# An antibody Fv against the sheet and tail of SUMO

The target was the small ubiquitin-related modifier (SUMO) from Thalictroideae, a member of the protein family that cells attach to other proteins to regulate them. The site covered part of its beta sheet, the adjoining loops and the glycine-rich C-terminal tail.

Target sequence: MSTVSKRKRGEDSKETSMNHPNHVNLKVKGLDGTEVCYRVKRNLPLGQLLNTYCERQSLEFKTVAFLLNGKRIKERHTPAQLHMEDGDEIDAMLHQGGGGPEV

Starting Fv: VH: EVQLAESGGGLVQPGGSLRLSCAASGFTLSSYLMHWVRQVTGNGLEWVSTILLGGKIYYSDSVKGRFTVSRENAKNALFLQINGLRAGDTAVYYCARGGPKLLVISDLWGRGTLVTVSS VL: DIQMTQSPSSLSASLGDRVTITCRASQTIDKYLNWYQQKPGKAPKLLIYGASTLQIGVPSRFSGSGSGTDFTLTISSLQPEDFATYYCQQTEGGLATTFGQGTRLEIK

Structure prediction before any mutation:
């Protein structure tokens, strides 16, 4: 156990009101079956998550469509606006309009 | 020969049900995105449903809760159970193959099966 | 929903003519547009995807252009087998795609 006994300053009033409702656990699932999990704030745009996914997967952002329940989601959408809940899945798919040929 | 063949259409009364079939030959159906698309007389083409490679299924808002897609890999076949039928569901129903990775290219279609809902 | 409006609704043309069909989207769809050909009693056949990329096996007399809201299908020299109805399809919205109402191309 840490010898740090009590830290009352600045955390008591703010920390007790945070957070389980402020965040959502989301999954991004590629067509290859890979799945990456993210924990994000409900009121922040998904753009950072979507771009981070593309960078991690070595994909060009413009070539990927991200879908929630079959409908394309945009960088400016927030989890709150889309009514997302823990465990919701975002499907990541290639979008032919981005110039990639069908294989 | 690579083909899709739909069957199971017919004349039904409002509120009735049908089970449509889509048989694939010359390719493995579960290796592709597969779509149901219908062509309503006078109104053109309308997307109905898509099944992904892993079996996840999406429906248009107009049919959600009434239509159910299933896939039987042993039969290399796709099915559409259509319930609670109404006049607006009268159409030729096509199954269509999408790309293995591409979202919305439909490069192979069956000849369709006609569903007529008597009013 | 993104609405797709084709023009003209019908067109008469002679063999060898250059034919142009247009498709307009109600909002920008970037280049997420496909063209299909359909003959009576047959399923649609994919001609062009991504606004301008020819599907394998489609003759080079077909071409597509445009981005944003305005798109064009062109047949440079009309052949007898090209008399059909043509549809555009937007795919910007994901799986919830919409189609234009069609353009019927008839022999003059």
């Amino acid at each position: 156990m840490s010898t740090v006994s009590k830290r009352k300053r600045g955390e008591d009033s703010k920390e007790t009101s945070m957070n389980h409702p402020n965040h959502v656990n989301l999954k991004v699932k590629g067509l290859d079956g890979t799945e990456v999990c993210y924990r994000v704030k409900r009121n922040l745009p998904l753009g950072q998550l979507l771009n981070t996914y593309c960078e991690r997967q070595s994909l060009e952002f413009k070539t990927v469509a991200f879908l929630l329940n079959g409908k394309r989601i945009k960088e400016r959408h927030t989890p709150a606006q889309l009514h997302m809940e823990d465990g919701d899945e975002i499907d990541a798919m290639l979008h032919q309009g981005g110039g990639g040929p069908e294989v | 020969e690579v083909q899709l063949a739909e069957s199971g259409g017919g004349l039904v009364q409002p509120g009735g049900s049908l089970r449509l079939s889509c048989a694939a030959s010359g390719f493995t159906l579960s290796s592709y995105l597969m779509h149901w698309v219908r062509q309503v007389t006078g109104n053109g083409l309308e997307w109905v449903s898509t099944i992904l490679l892993g079996g996840k299924i999406y429906y248009s808002d107009s049919v959600k809760g009434r239509f159910t897609v299933s896939r039987e890999n042993a039969k290399n076949a796709l099915f559409l159970q259509i319930n609670g039928l109404r006049a607006g569901d009268t159409a030729v129903y096509y199954c269509a193959r999408g790309g293995p990775k591409l979202l919305v290219i439909s490069d192979l279609w069956g000849r369709g099966t006609l569903v007529t809902v008597s009013s | 929903d993104i609405q797709m409006t084709q023009s003209p609704s019908s067109l008469s043309a002679s063999l060898g003519d250059r034919v142009t069909i247009t498709c307009r989207a109600s909002q920008t769809i970037d280049k997420y547009l496909n063209w299909y050909q359909q003959k009576p009693g047959k399923a649609p056949k994919l001609l062009i995807y991504g606004a301008s990329t020819l599907q394998i096996g489609v003759p080079s007399r077909f071409s597509g252009s445009g981005s944003g809201t305005d798109f064009t299908l062109t047949i440079s020299s009309l052949q007898p087998e090209d008399f059909a109805t043509y549809y555009c399809q937007q795919t910007e919205g994901g799986l919830a795609t919409t189609f234009g109402q069609g353009t019927r191309l008839e022999i003059k």

All structures and binding effects described here were computed, and none was measured. Numbering runs sequentially along each chain, without an antibody scheme. Binder residues are marked heavy or light, and unmarked residues belong to the target.

In the starting model, heavy Leu52, heavy Leu103 and light Leu95 covered a hydrophobic patch formed by target Leu67 and Met93. On one side, heavy Lys56 paired with the acidic Glu89 and Asp91. On the other, light Glu92 paired with Arg72 and Lys74, in the basic loop that began at Asn69.

## CDR-H3 and the basic loop

The first design combined heavy Pro100Leu + light Thr91Pro, and computed binding went down. The new leucine only grazed target Leu31 and Glu102, while the proline gave up the threonine's backbone hydrogen bond with His95. The pose shifted, and heavy Leu103 left Met93. Removing one proline and adding another may have reshaped both loops.

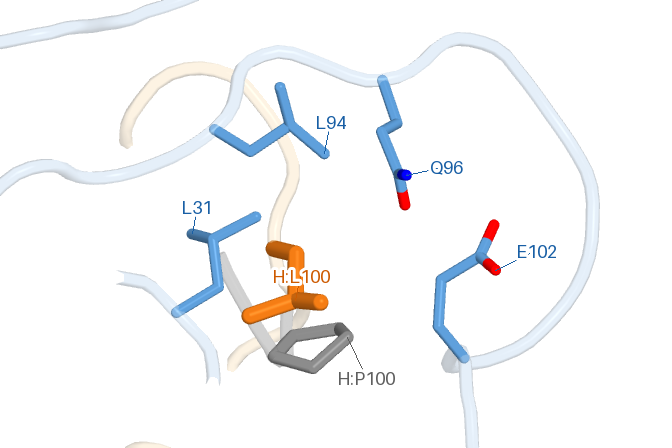
Heavy Pro100Leu near target Leu31 and Glu102, with the old binder laid onto the new pose, the old side chain gray, the new one orange and target residues blue. In every panel, a dashed line is a polar contact in that particular model; some don't hold up in repeat predictions, and the text doesn't count them.

Heavy Tyr58Lys + heavy Ile105Val was inferior by the score to the parent sequence, still the starting Fv. The tyrosine had lain against target Asn69 and Gly70 and hydrogen-bonded to Asp91, whereas lysine kept only Asn69. Valine, like isoleucine, merely brushed Gln96. Although heavy Leu53 picked up Leu31, a flexible lysine was probably a poor substitute for a flat ring over this turn.

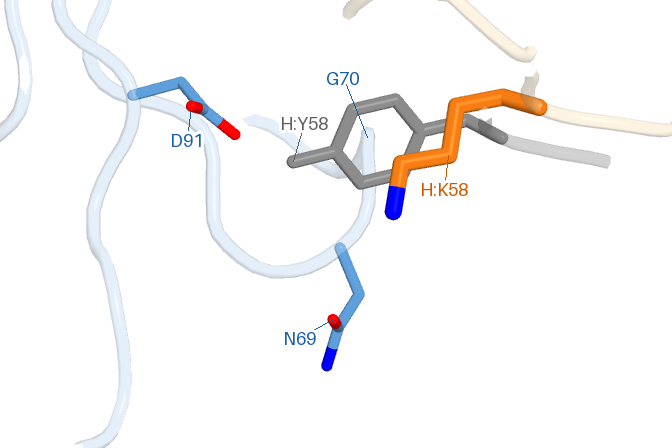
Heavy Tyr58Lys beside target Asn69, Gly70 and Asp91.

With heavy Gly98Ile + heavy Leu103Met + light Ala96Pro, computed binding fell. Heavy position 98 made no stable contact either way, and the methionine abandoned the leucine's place on target Leu67 and Met93. The proline reached Lys71, but neighbouring light Leu95 lost Leu67. Uncovering the hydrophobic patch was the likely cost.

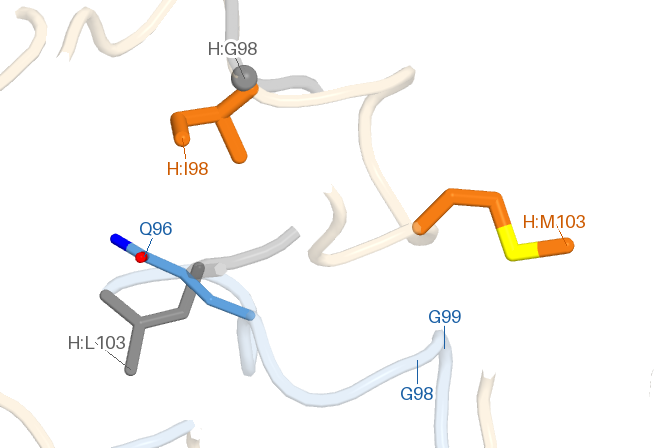
Heavy Leu103Met and heavy Gly98Ile with target Gln96, Gly98 and Gly99, the old binder laid onto the new pose.

Light Thr91Met + light Glu92Arg sent computed binding sharply down. The complex could not be modelled reliably, so the new contacts were unknown. The threonine had bonded to target His95 and the glutamate to Arg72 and Lys74. An arginine facing those positive charges would plausibly be repelled, though the methionine may have contributed.

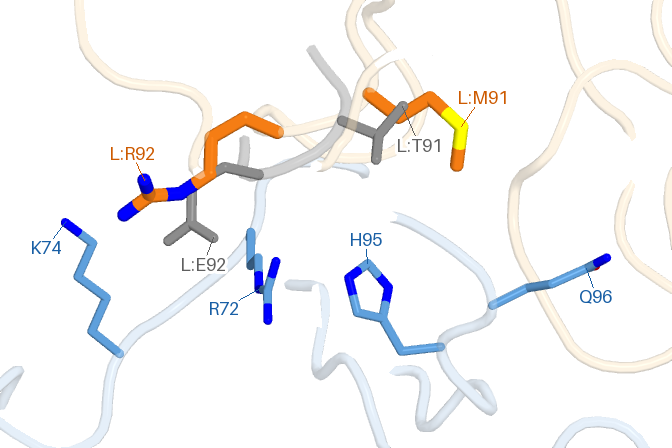
Light Glu92Arg and light Thr91Met with target Arg72, Lys74 and His95.

Heavy Lys101Met + light Tyr32Glu scored as inferior to the parent sequence. The methionine lay against target His95 and Gly98 instead of Leu94. The glutamate traded the tyrosine's broad packing on Arg72, His95 and Gly97 for a salt bridge to Arg72. That may have bought little, since in the shifted pose light Glu92 lost its own bridge to Arg72, and heavy Leu103 lost Met93.

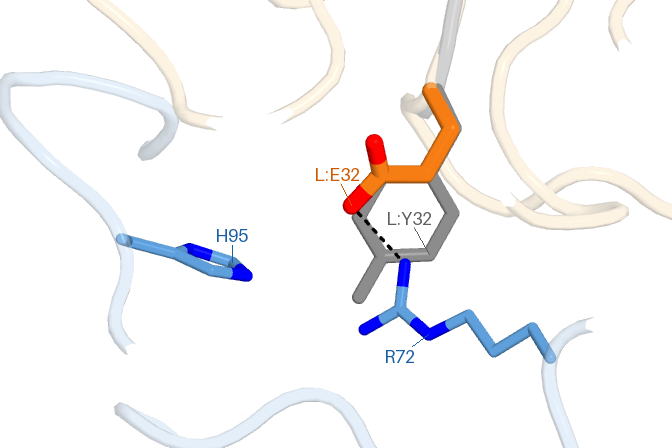
Light Tyr32Glu near target Arg72 and His95, with the old binder superposed on the new pose.

## CDR-H2 and the turn at target Asn69 and Gly70

Heavy Leu52Ile left computed binding essentially unchanged and was not kept. Both isomers rested on target Met93, which seemed indifferent to where the side chain branched. Along the tail, heavy Pro100 gained Pro101 and light Tyr49 gained Gly98, while light Tyr32 lost Gly97.

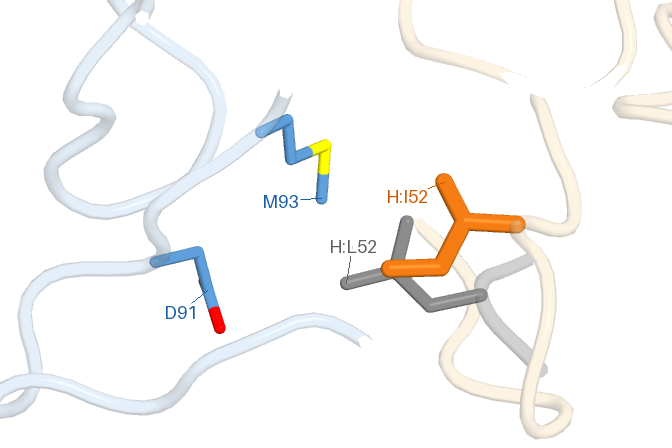
Heavy Leu52Ile beside target Asp91 and Met93.

Heavy Tyr58Phe + heavy Leu102Gln was superior by the score and became the parent sequence. Phenylalanine kept the ring on target Asn69 and Gly70 without the hydrogen bond to Asp91, suggesting that the hydroxyl was dispensable. Glutamine exchanged the leucine's contacts with Leu94 and Gln96 for Glu102, and heavy Lys101 gained a main-chain hydrogen bond with Leu94. Either change could have supplied the gain.

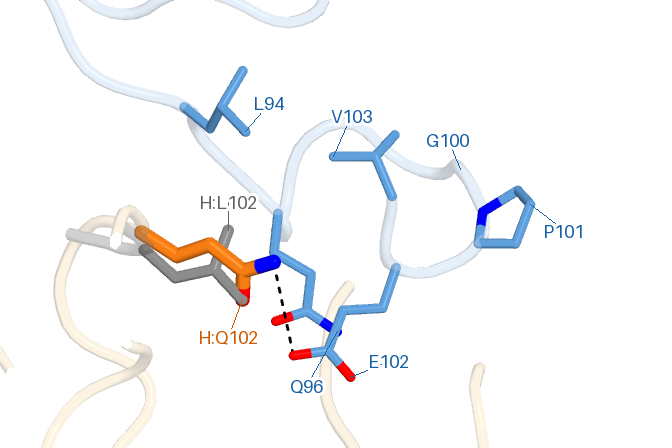
Heavy Leu102Gln with target Leu94, Gln96, Pro101 and Glu102.

On that background, light Ala96His raised computed binding and was carried forward. Alanine had scarcely reached target Gly70. Histidine packed against Gly70 and Lys71 and hydrogen-bonded to the backbone of Asn69. This gain belonged to a single change, probably because an imidazole could both cover the turn and satisfy an exposed peptide group.

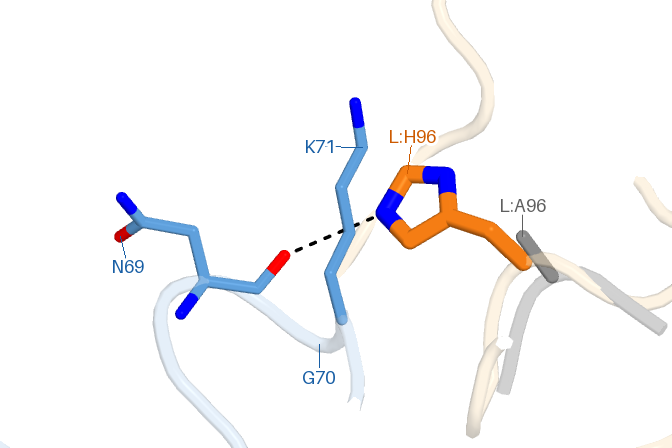
Light Ala96His beside target Asn69, Gly70 and Lys71.

## The light chain, the sheet and the tail

Heavy Leu52Phe + light Tyr32Arg + light Glu92Trp proved far inferior by the score. Phenylalanine retained target Leu31 and Met93 and added Asp91. The arginine found the backbone of Lys62 but put a positive charge beside Arg72, where tyrosine had packed and hydrogen-bonded. Tryptophan touched Arg72 without replacing the salt bridges to it and Lys74, and backbone bonds to His95 and Gly97 also disappeared. Poor charge matching at the basic loop seemed the likeliest cause.

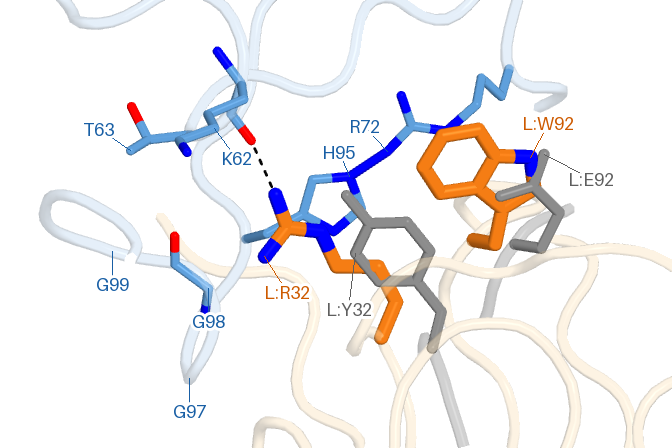
Light Tyr32Arg and light Glu92Trp among target Lys62, Arg72, His95 and Gly97.

For heavy Gln102Phe + light Glu92Gly + light Gly93Ser, computed binding dropped. Phenylalanine extended the glutamine's contact with target Leu94 to His95 and Gln96, and serine preserved the main-chain bond to Arg72. Glycine, however, forfeited the glutamate's salt bridges. The pose moved, and although light Asp30 now paired with Arg72, light Thr91 and light Gly50 lost their bonds to the tail. These polar losses may have outweighed the added packing.

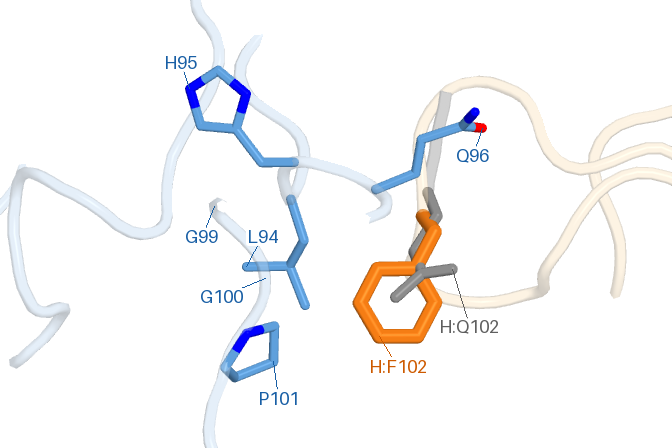
Heavy Gln102Phe alongside target Leu94, His95 and Gln96.

The design with heavy Leu52Tyr + heavy Phe58Pro + light Gly93Asp came out inferior by the score. Tyrosine kept target Met93 and swapped Leu31 for Asp91, proline still touched Asn69 and Gly70, and aspartate added a salt bridge to Lys71. Heavy Leu33 gained Met93, while light Thr91 lost a hydrogen bond to His95. These mixed contacts did not clearly explain the decline.

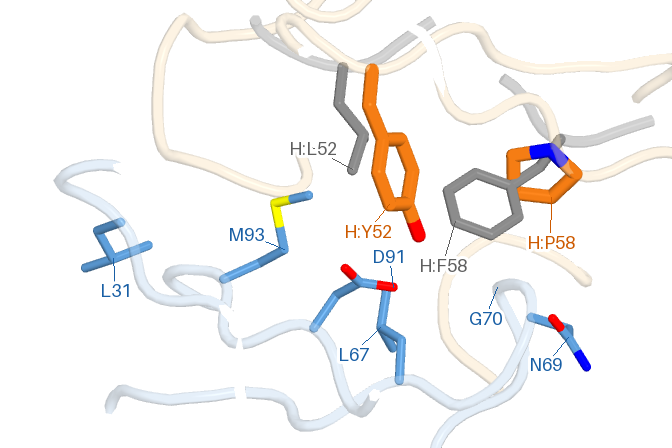
Heavy Leu52Tyr and heavy Phe58Pro with target Leu31, Asn69, Gly70, Asp91 and Met93.

The framework change light Tyr49Trp made no real difference to computed binding, and the parent sequence stood. Tyrosine had rested on target Gly98 and Gly99, whereas the larger indole spanned Gln96, Gly99, Gly100 and Pro101. Hydrogen bonds from light Gly50 to Gly97 and light Thr91 to His95 were lost, perhaps cancelling the wider coverage.

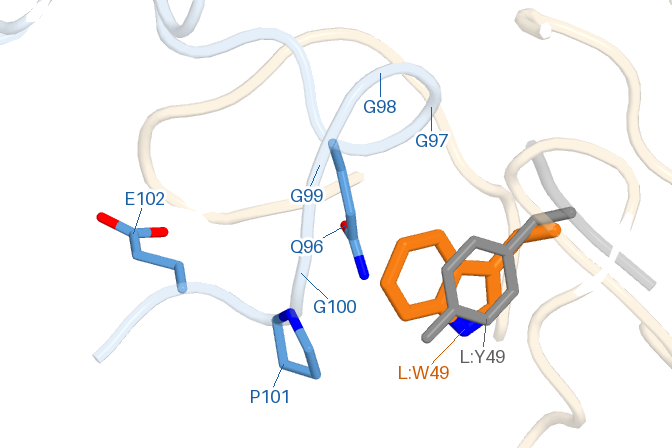
Light Tyr49Trp beside the target tail from Gln96 to Glu102.

Light Gly93Met + light Gly94Tyr lowered computed binding steeply. Methionine touched target Lys71 but lost the glycine's main-chain bond to Arg72. Where the second glycine had made only glancing contacts, tyrosine pressed against Ala65, Leu67, Arg72 and Met93 and bonded to the Leu94 backbone. The pose shifted, taking heavy Leu103 off Met93 and His95 and breaking the bond from heavy Lys101 to Leu94. The bulkier CDR-L3 appeared to compete with CDR-H3 for the same surface.

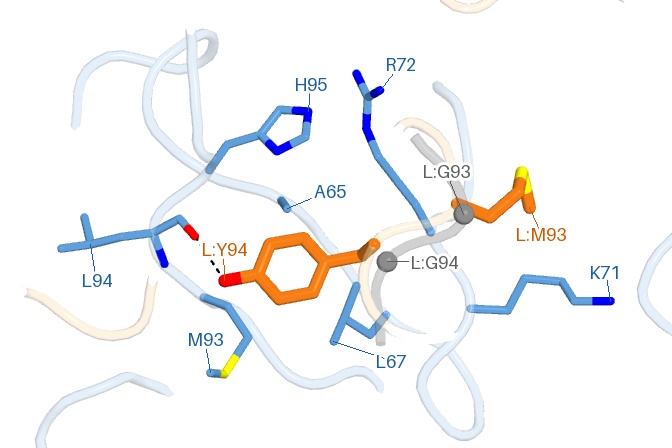
Light Gly94Tyr and light Gly93Met among target Ala65, Leu67, Lys71, Arg72 and Met93.

## Around target Leu31, Leu67 and Met93

With heavy Gly54Tyr + heavy Leu103Pro + heavy Val104Leu, computed binding went up, and all three changes entered the parent sequence. The glycine had made no stable contact, but tyrosine lay against target Lys29, Leu31 and Gly33, with a main-chain bond to Leu31 and a hydrogen bond to Asp91. Proline kept its predecessor's hold on Met93 and His95. The new leucine joined it there and made a backbone bond to His95, whereas valine had sat out on Gly98 and Gly99.

As the pose adjusted, heavy Leu33 replaced heavy Leu52 on Met93, heavy Leu53 reached Leu31, and heavy Lys101 lost its bond to Leu94. Fuller coverage of the folded domain plausibly helped, but no single change could be credited.

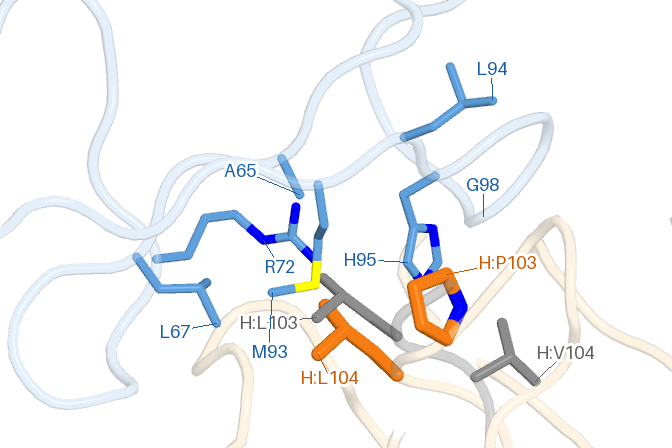
Heavy Leu103Pro and heavy Val104Leu with target Leu67, Met93, His95 and Gly98.

Light Leu95Arg was far inferior by the score and yielded no dependable model of the complex. The leucine had packed against target Leu67 and Gly70 while pairing its backbone with Gly70. Arginine would presumably have had to bury a charge on that nonpolar surface, close to an already basic loop.

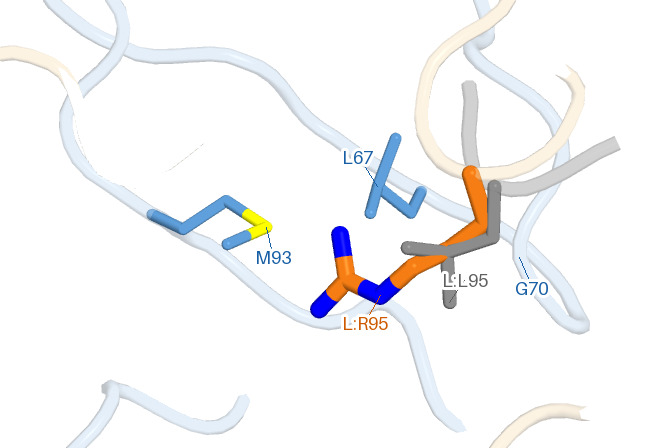
Light Leu95Arg with target Leu67, Gly70 and Met93.

Heavy Gln102Tyr scored about level with the parent sequence and was not retained. Glutamine had touched target His95 and hydrogen-bonded to the Gln96 backbone, whereas tyrosine lay along Leu94, His95 and Gln96. Next door, heavy Lys101 gained Leu94 but lost its packing and main-chain bond with Gln96. Packing seemed to replace hydrogen bonding at roughly equal value.

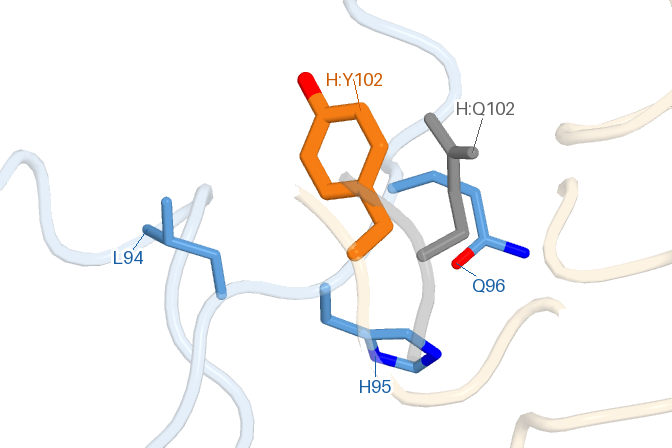
Heavy Gln102Tyr beside target Leu94, His95 and Gln96.

Heavy Leu33Tyr brought computed binding down. Leucine had bridged target Leu31 and Met93, but tyrosine held only Met93. Heavy Leu53 and heavy Tyr54 also came off Leu31, the latter losing its main-chain bond. Despite new contacts elsewhere with Asp32, Asp91 and Gln96, the larger ring probably unseated CDR-H2 from that loop.

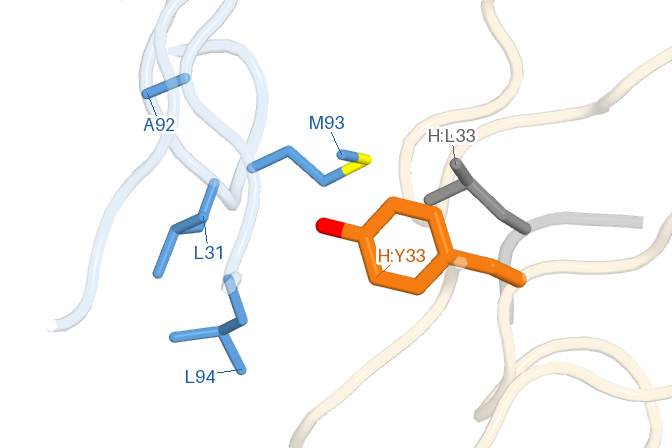
Heavy Leu33Tyr near target Leu31, Ala92, Met93 and Leu94.

## The whole interface

The best design carried heavy Gly54Tyr + heavy Tyr58Phe + heavy Leu102Gln + heavy Leu103Pro + heavy Val104Leu + light Ala96His. It was far superior to the starting Fv by the score, and its interface was predicted with confidence.

Final Fv: VH: EVQLAESGGGLVQPGGSLRLSCAASGFTLSSYLMHWVRQVTGNGLEWVSTILLYGKIFYSDSVKGRFTVSRENAKNALFLQINGLRAGDTAVYYCARGGPKQPLISDLWGRGTLVTVSS VL: DIQMTQSPSSLSASLGDRVTITCRASQTIDKYLNWYQQKPGKAPKLLIYGASTLQIGVPSRFSGSGSGTDFTLTISSLQPEDFATYYCQQTEGGLHTTFGQGTRLEIK

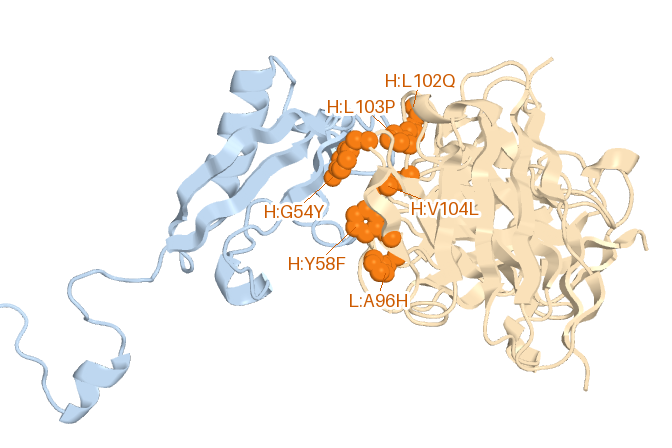
The whole final complex, with the target pale blue, the binder pale orange and side chains that differ from the start as orange spheres.

The predictions favored a compact nonpolar centre: light Leu95 on target Leu67, heavy Leu33 between Leu31 and Met93, and heavy Pro103 and heavy Leu104 on Met93 and His95. Around it they favored rings, with heavy Phe58 and light His96 over the Asn69 turn and heavy Tyr54 against the Leu31 loop. The charged rim stayed complementary, with heavy Lys56 facing Glu89 and Asp91, and light Asp30 and light Glu92 facing Lys74. Light Tyr32 linked Arg72 to the tail. Single changes supported light His96, light Leu95 and heavy Leu33 directly, while the other preferences rested on combined changes or modelled contacts alone.

The predictions disfavored arginine near the basic loop, tyrosine at heavy position 33, and designs that removed light Glu92 or filled the CDR-L3 glycine positions with bulky side chains. Larger aromatics along the tail, at light 49 or heavy 102, brought no computed gain, so added contact was worth judging against the packing and hydrogen bonds it displaced.